Interviewer: The target is an HPr domain-containing protein from Pseudomonadota, with this sequence: MGSDTMTYVSEDAAGAGTQAMDRADQLDETPMSAARTLTIVNRKGLHARASAKFVQLAESFDAEITIARDGMTVGGQSIMGLMMLAAGQGTTIDVSAEGREAEAAMQAIADLVANRFGEEC

The binder is a 71-residue minibinder that starts as: SYDALSKKQKKELKKIADKGKKARRLYKKGKYDKAFDLHDEEIAEVMAFLKKNGIKNPVGVELQAVRLRNQ

The predicted pose of the binder on its target:
Amino acid sequence: MGSDTMTYVSEDAAGAGTQAMDRADQLDETPMSAARTLTIVNRKGLHARASAKFVQLAESFDAEITIARDGMTVGGQSIMGLMMLAAGQGTTIDVSAEGREAEAAMQAIADLVANRFGEEC
Amino acid sequence: SYDALSKKQKKELKKIADKGKKARRLYKKGKYDKAFDLHDEEIAEVMAFLKKNGIKNPVGVELQAVRLRNQ
Repeated sequence: MGSDTMTYVSEDAAGAGTQAMDRADQLDETPMSAARTLTIVNRKGLHARASAKFVQLAESFDAEITIARDGMTVGGQSIMGLMMLAAGQGTTIDVSAEGREAEAAMQAIADLVANRFGEEC
Repeated sequence: SYDALSKKQKKELKKIADKGKKARRLYKKGKYDKAFDLHDEEIAEVMAFLKKNGIKNPVGVELQAVRLRNQ
């Protein structure tokens, strides 16, 4: 059967999703969306460690994150997907967030990227 | 796409995906540095596989490599 799923999940993404959307009390001014183009500033770019930090941060928010570069789009839950964008220093990524915490997620992601994913260079 | 790959190409991709499976197990054990190093190695091999086989649109192939890590 060689199943060809097109989704990478390195964690229990379903756990985050099931926590978020069971409630009838979701406010009607949601969902919110946000989109920004961010410049990669750390020397190694979206290598494995940086991608893992990105995914960990993105998953802490009630928002669906997608990232695009050079015609490719990947989910914010996929460390391998992020690395496959090959976003090196000085390149840009287009980040989209959809959901109740879209703007908070976007700001946190922007701060992480601007702070070089916590790397000295 | 994955279905367009030859049997030989699929076997090669499976070997690379096994590396990703090991990296995920290391991550779950809290061995993050080793897991990250192995993921960096895995991506390098995927990129080499794509170049060797003339694949210019990696999205379908890269996602299949993730799938073969035995989600």

What does the site look like?

Designer: The target's helices supply Ala48, Arg49, Ala52 and Gln56, along with a largely hydrophobic stretch of Ile79, Met80, Gly81, Met83 and Met84. Met72, Thr73 and Val74 lie in a strand, and His47, Asp70, Gly71, Ser78 and Ala86 in loops. Every structure and every effect on binding here is computed, not measured.

Interviewer: Each design is compared with the reference, the best one so far. What does H39F do in the binder's second helix?

Designer: His39 has no contacts to describe, because the starting binder cannot be placed reliably. The predicted effect is positive, and this design becomes the reference. Phe39 rests against the target's Ile79 and Met83, which probably suit a nonpolar ring better than a polar histidine.

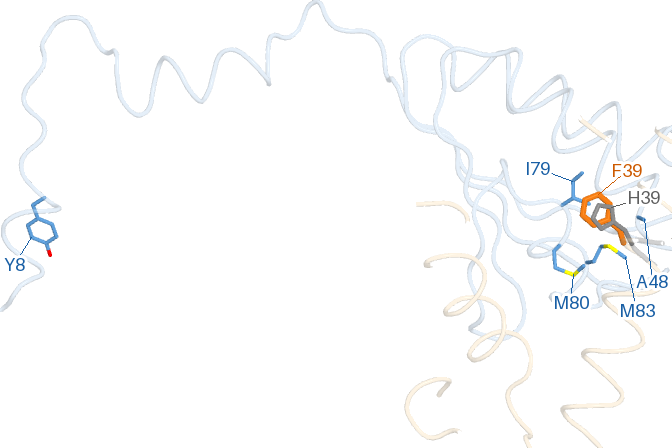
H39F near target Ile79, Met80 and Met83, with the old side chain gray, the new one orange and target residues blue. Throughout, dashed lines are the polar contacts of just the one model drawn; a bond that most other predictions lack is treated as absent in the text.

Interviewer: What about D40N together with V59E?

Designer: Asp40, in the second helix, hydrogen-bonds to the backbone of target Ala48, while Val59, in the third, touches target Met72. The pair is predicted to bind far worse, and no dependable placement remains. Losing the aspartate's charge or putting a charge beside methionine could each be responsible.

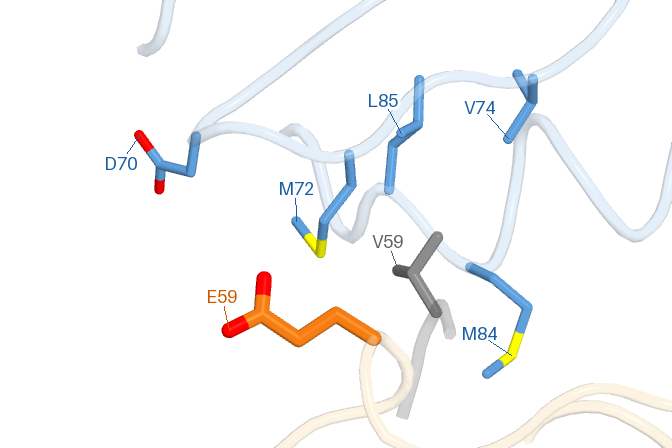
V59E laid onto the reference's pose, near target Met72, Val74 and Met84.

Interviewer: And a larger ring in the second helix, F36W?

Designer: Phe36 lies against the target's Ala48, Arg49 and Ala52. Tryptophan underperforms in silico. The binder's position becomes uncertain, which suggests that this surface does not readily accommodate the extra bulk.

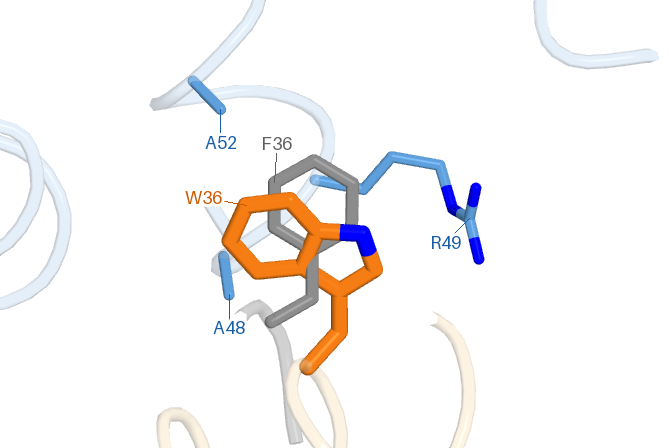
F36W beside target Ala48, Arg49 and Ala52.

Interviewer: How does E42A fare, in the same helix?

Designer: Glu42 sits against target Met80. Predicted binding is greatly improved, and the substitution is carried forward. Ala42 touches that same methionine, so the contacts alone do not explain the gain. Plausibly it removes the cost of holding a charge against a nonpolar side chain, and alanine also favors a helix.

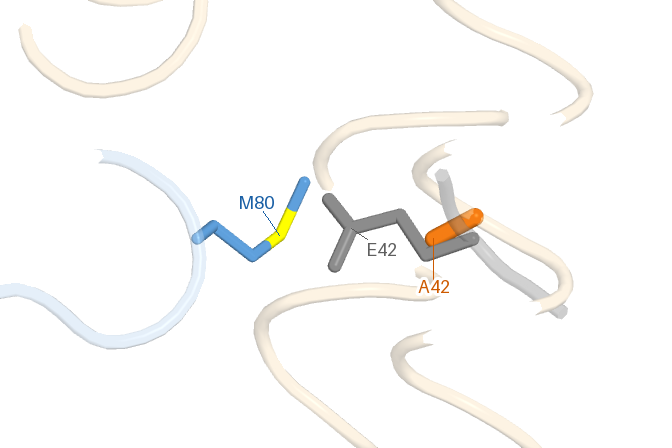
E42A next to target Met80.

Interviewer: What does alanine do nearby, with D40A?

Designer: Asp40 has its hydrogen bond to the target's Ala48 backbone. The predicted effect is strongly negative, and the binder has no well-defined position. Alanine's side chain cannot accept a hydrogen bond, and since this substitution comes alone, it suggests that the aspartate helps locate the binder.

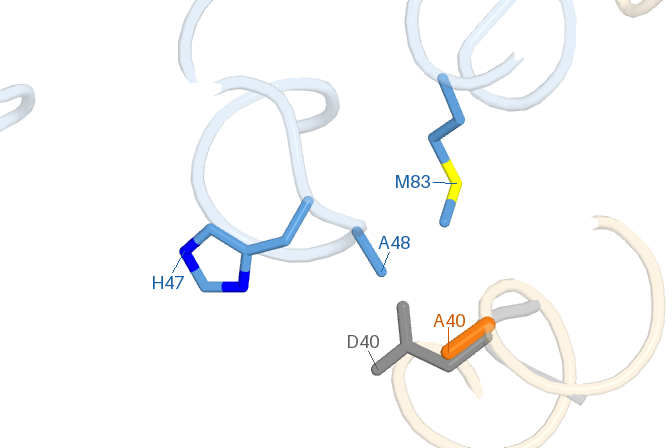
D40A laid onto the reference's pose, near target His47, Ala48 and Met83.

Interviewer: Suppose two aromatics come in, D40W and V59Y.

Designer: Asp40 bonds to target Ala48, and Val59 only grazes target Met72 in this reference. The design is far inferior by the score and yields no trustworthy arrangement. The missing aspartate may be enough to explain that, so the tyrosine's own effect is unknown.

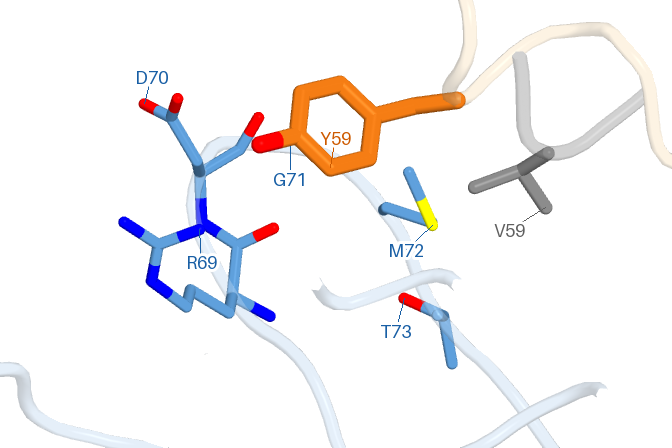
V59Y laid onto the reference's pose, near target Asp70, Gly71 and Met72.

Interviewer: E62K reverses a charge in the third helix. What follows?

Designer: Glu62 leans on target Met84. The lysine design is predicted to bind better and becomes the reference. Lys62 touches target Met72 and Met84 and hydrogen-bonds to the Met84 backbone. Binder Leu63 also reaches Met72, and binder Val66 reaches Met80. Lysine likely fits because its hydrocarbon stem can lie along methionines while its amine donates to a backbone carbonyl, which a carboxylate cannot do.

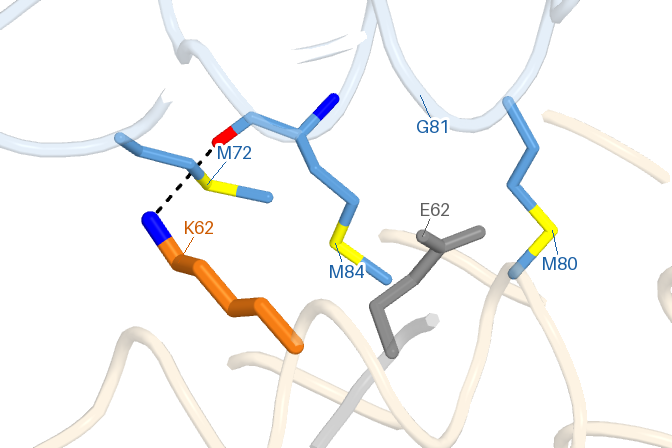
E62K among target Met72, Met80, Gly81 and Met84.

Interviewer: What happens one turn further along, with V66S?

Designer: Val66 nestles against the target's Met80, Gly81 and Met84. Predicted binding is sharply reduced. Ser66 holds no consistent contact and the binder shifts: its Val61 meets Met72 in place of Val59, and Lys62 lets go of Met84 entirely. Serine seems too small and polar for this patch.

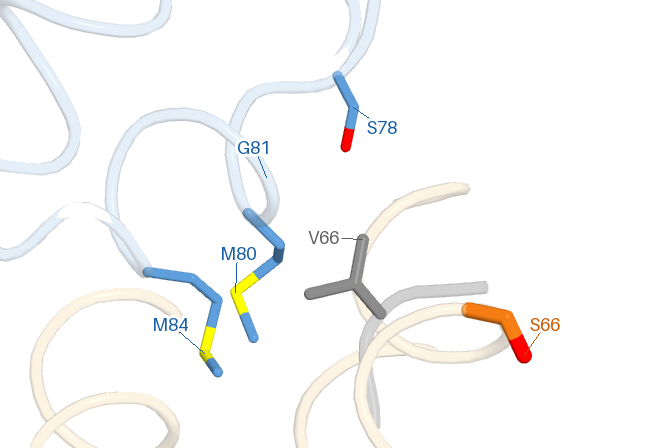
V66S near target Ser78, Met80, Gly81 and Met84.

Interviewer: And V66D?

Designer: It replaces the same valine over target Met80, Gly81 and Met84, and it underperforms by a wide margin in silico. Asp66 finds no lasting partner, binder Val59 and Leu63 leave Met72, and Lys62 loses its hydrogen bond. Together with serine, this points to a need for a nonpolar side chain here.

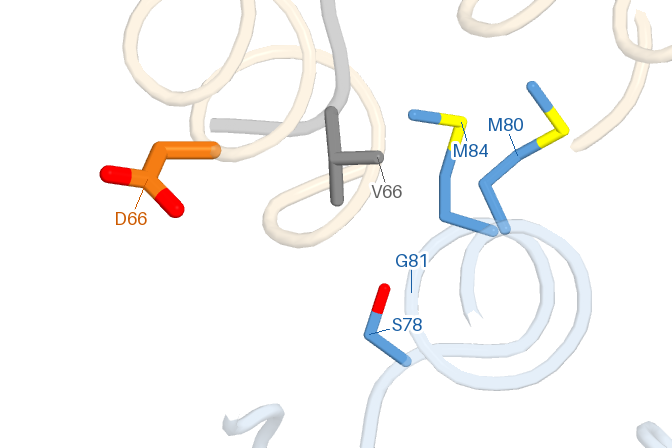
V66D near target Ser78, Met80, Gly81 and Met84.

Interviewer: How about G20I combined with F39L?

Designer: Gly20, in the first helix, just brushes target Met80, while Phe39 covers target Ile79, Met80 and Met83. The combination is predicted to bind much worse. Ile20 meets Met80, but Leu39 misses Ile79 and the binder moves. Its Asp40 and Met47 gain packing against Ala48 and Met84 respectively, while its Tyr27 leaves Ala52, and Val59 and Lys62 leave Met72. Either added bulk at position 20 or the lost ring could be the cause.

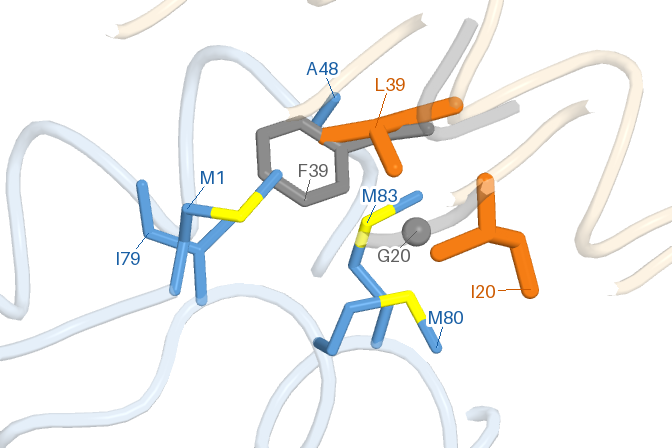
G20I and F39L with target Ala48, Ile79, Met80 and Met83.

Interviewer: What does F36Q give?

Designer: Phe36 spans target Ala48, Arg49 and Ala52. Glutamine has a large negative predicted effect. It touches only Ala48, hydrogen-bonding to its backbone, and the binder sits in a different orientation. Given the tryptophan result too, this surface appears to prefer a nonpolar ring of phenylalanine's size.

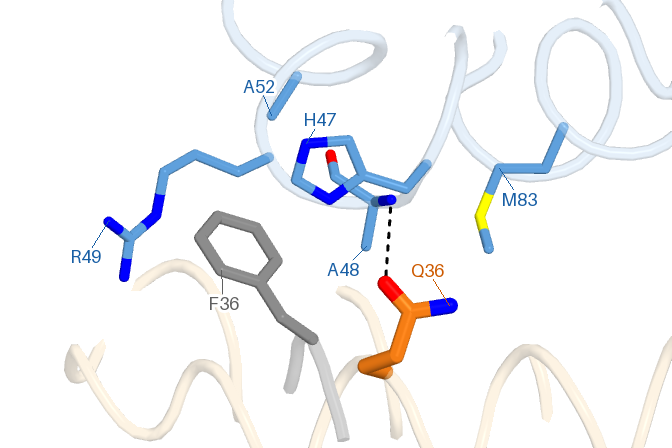
F36Q beside target His47, Ala48, Arg49 and Ala52.

Interviewer: And V46H, later in the second helix?

Designer: Val46 contacts target Met84. By the score, histidine is markedly inferior. His46 still touches Met84, but the binder is displaced, its Lys62 losing both packing and hydrogen bond there and its Leu63 losing Met72. A larger, more polar ring probably disturbs the fit of its neighbors around that methionine.

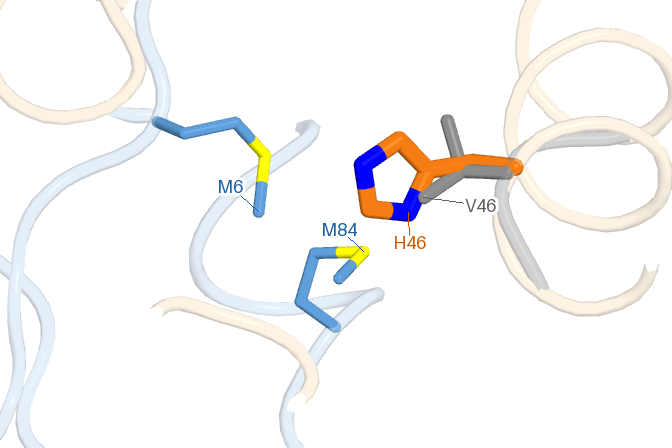
V46H near target Met6 and Met84, with the old binder laid onto the new pose.

Interviewer: What comes of I43V with K62I?

Designer: Ile43, in the second helix, lies on target Met80, Met83 and Met84. Lys62 touches Met72 and Met84 and bonds to the latter's backbone. Predicted binding is greatly reduced. Val43 keeps Met80 and Met83, and Ile62 keeps Met72, but neither reaches Met84. That loss, including the hydrogen bond, is a likely cause, though this design cannot separate the two substitutions.

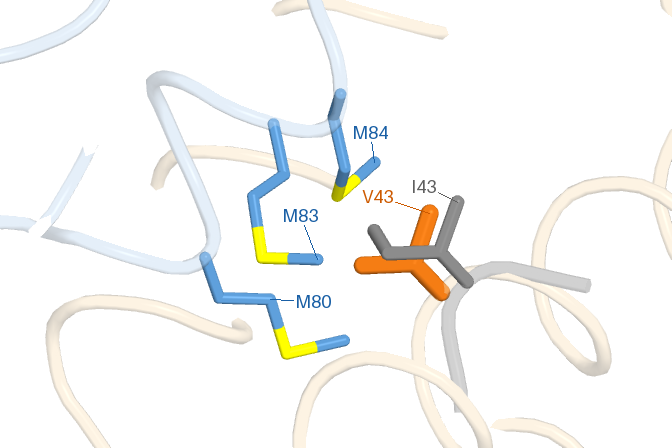
I43V with target Met80, Met83 and Met84.

Interviewer: What about the charge reversal D40K?

Designer: In the current reference, Asp40 makes only glancing contact with target Ala48 and Met83. Lysine is predicted to bind far worse. It skims Met83, and the binder adopts another orientation. Such light contacts explain little, but every design replacing Asp40 so far suggests that a short, acidic side chain suits this spot.

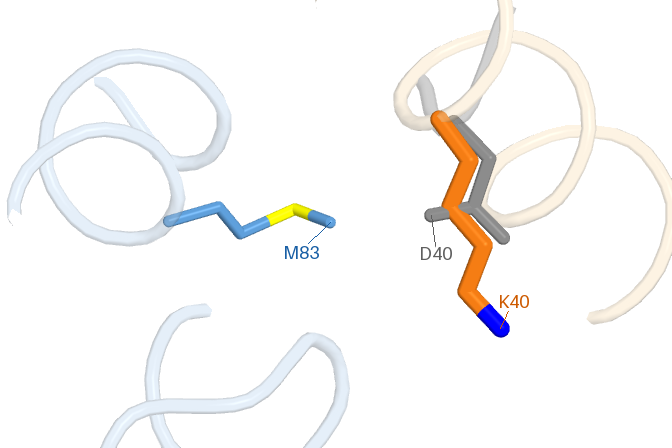
D40K near target Met83, with the old binder laid onto the new pose.

Interviewer: And I43V paired with R69V?

Designer: Ile43 sits on target Met80, Met83 and Met84, while the binder's Arg69, in the third helix, has no stable partner on the target. This design outperforms the reference in silico, and both substitutions are kept. Val43 retains those methionines and Val69 reaches Met80. Binder Met47 gains Met84, although Val66 gives up Met80. Trading an unengaged charge for nonpolar contact may help, but neither substitution appears alone, so the credit belongs to the pair.

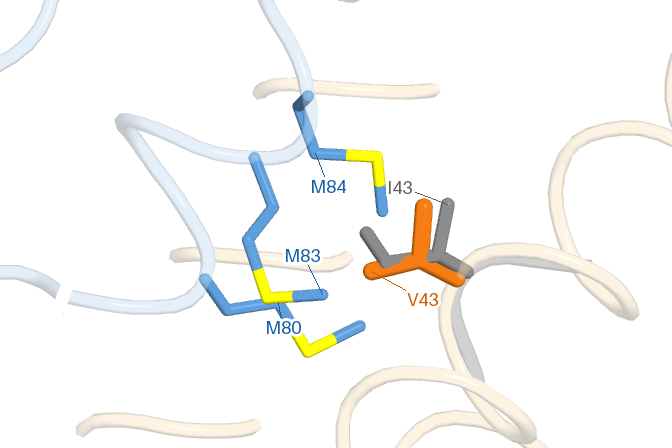
I43V with target Met80, Met83 and Met84.

Interviewer: How does G20M do?

Designer: Gly20 has only marginal contact with target Met80. The predicted effect is negative. Met20 reaches target Met84, and binder Asp40 and Met47 gain packing on Ala48 and Ala86 respectively. However, the binder's Phe39 loses Ile79, Val43 loses Met80 and Val66 loses Gly81. A bulky side chain here may disrupt existing packing, which would also fit the design containing G20I.

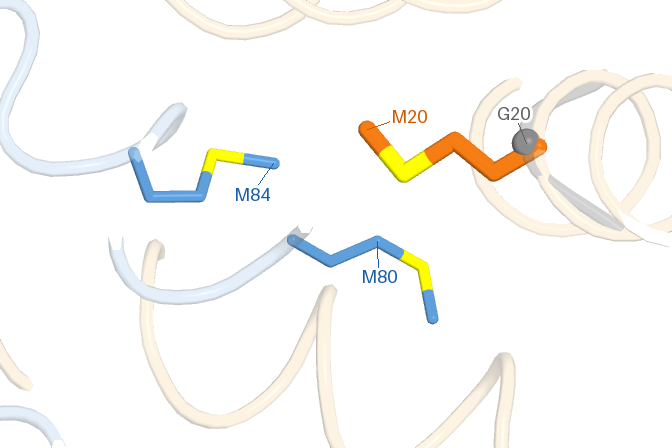
G20M near target Met80 and Met84, with the old binder laid onto the new pose.

Interviewer: What is the effect of V69Y?

Designer: Val69 rests on target Met80. Tyrosine is inferior by the score. It maintains that contact, but binder Phe39 comes off Met80 and Lys62 no longer packs against Met84. The larger ring may unsettle the surrounding fit without adding a partner.

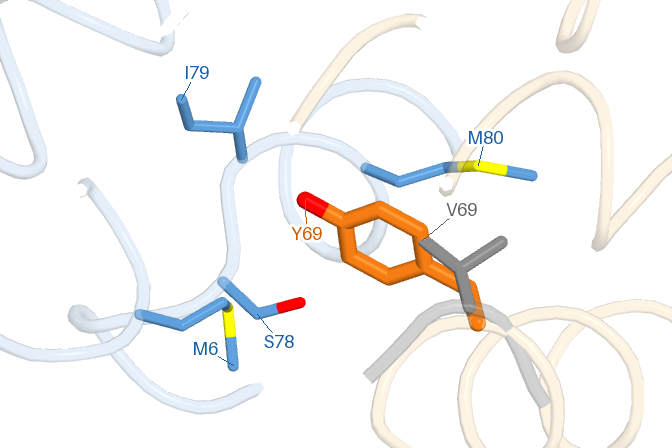
V69Y near target Ser78, Ile79 and Met80, with the old binder laid onto the new pose.

Interviewer: And M47R, in the second helix?

Designer: The binder's Met47 touches target Met84. Predicted binding is essentially unchanged, and the reference stays. Arg47 has no persistent contact, and binder Asp40 loses its hydrogen bond to Ala48. The contacts do not explain why this costs so little. Position 47 may be peripheral, and Asp40's value may go beyond that bond.

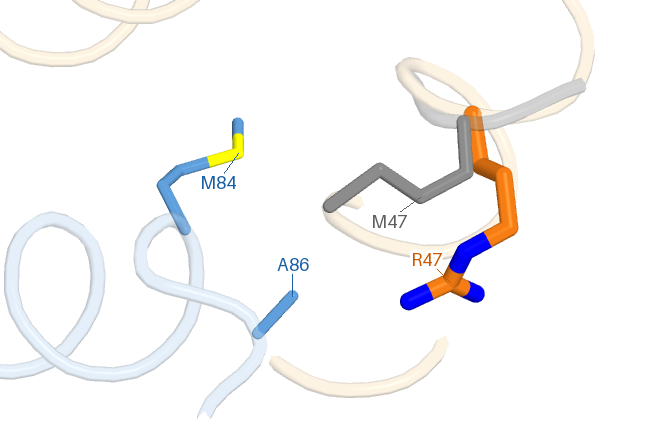
M47R beside target Met84 and Ala86.

Interviewer: Which design is best overall?

Designer: The one carrying H39F, E42A, I43V, E62K and R69V. It is predicted to bind far better than the start, with a confidently modelled interface. Its sequence is: SYDALSKKQKKELKKIADKGKKARRLYKKGKYDKAFDLFDEAVAEVMAFLKKNGIKNPVGVKLQAVRLVNQ

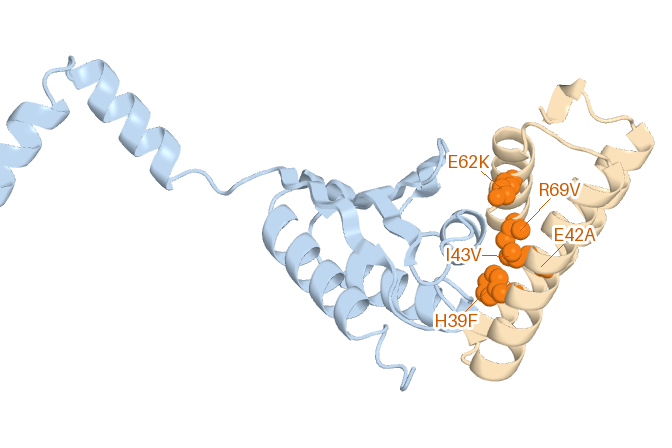
The whole final complex, with the target pale blue, the binder pale orange and side chains that differ from the start as orange spheres.

Interviewer: So what does this target want from a binder?

Designer: The predictions favor closely fitted nonpolar side chains over the target's methionine-rich patch. The binder's Phe39 covers Ile79, Met80 and Met83, and its valines at 43, 46, 66 and 69 fill in around Met80 and Met84. Binder Val59 and Leu63 cover Met72. Alanine is preferred to glutamate at 42, while position 47 tolerates arginine.

Around that patch, the predictions favor binder Phe36 against target Ala48, Arg49 and Ala52, Asp40 by the Ala48 backbone, and Lys62 bonding to the Met84 backbone. The final model also has a salt bridge from binder Asp33 to target Arg49, and hydrogen bonds from binder Tyr27 to target Gln56 and from binder Asn70 to target Ser78, though no substitution probes these.

The predictions argue against replacing Asp40, putting serine or aspartate at 66, or swapping Phe36 for something larger or polar. They also disfavor extra bulk at 20, 46 and 69, where a larger side chain can touch the target while its neighbors lose their contacts.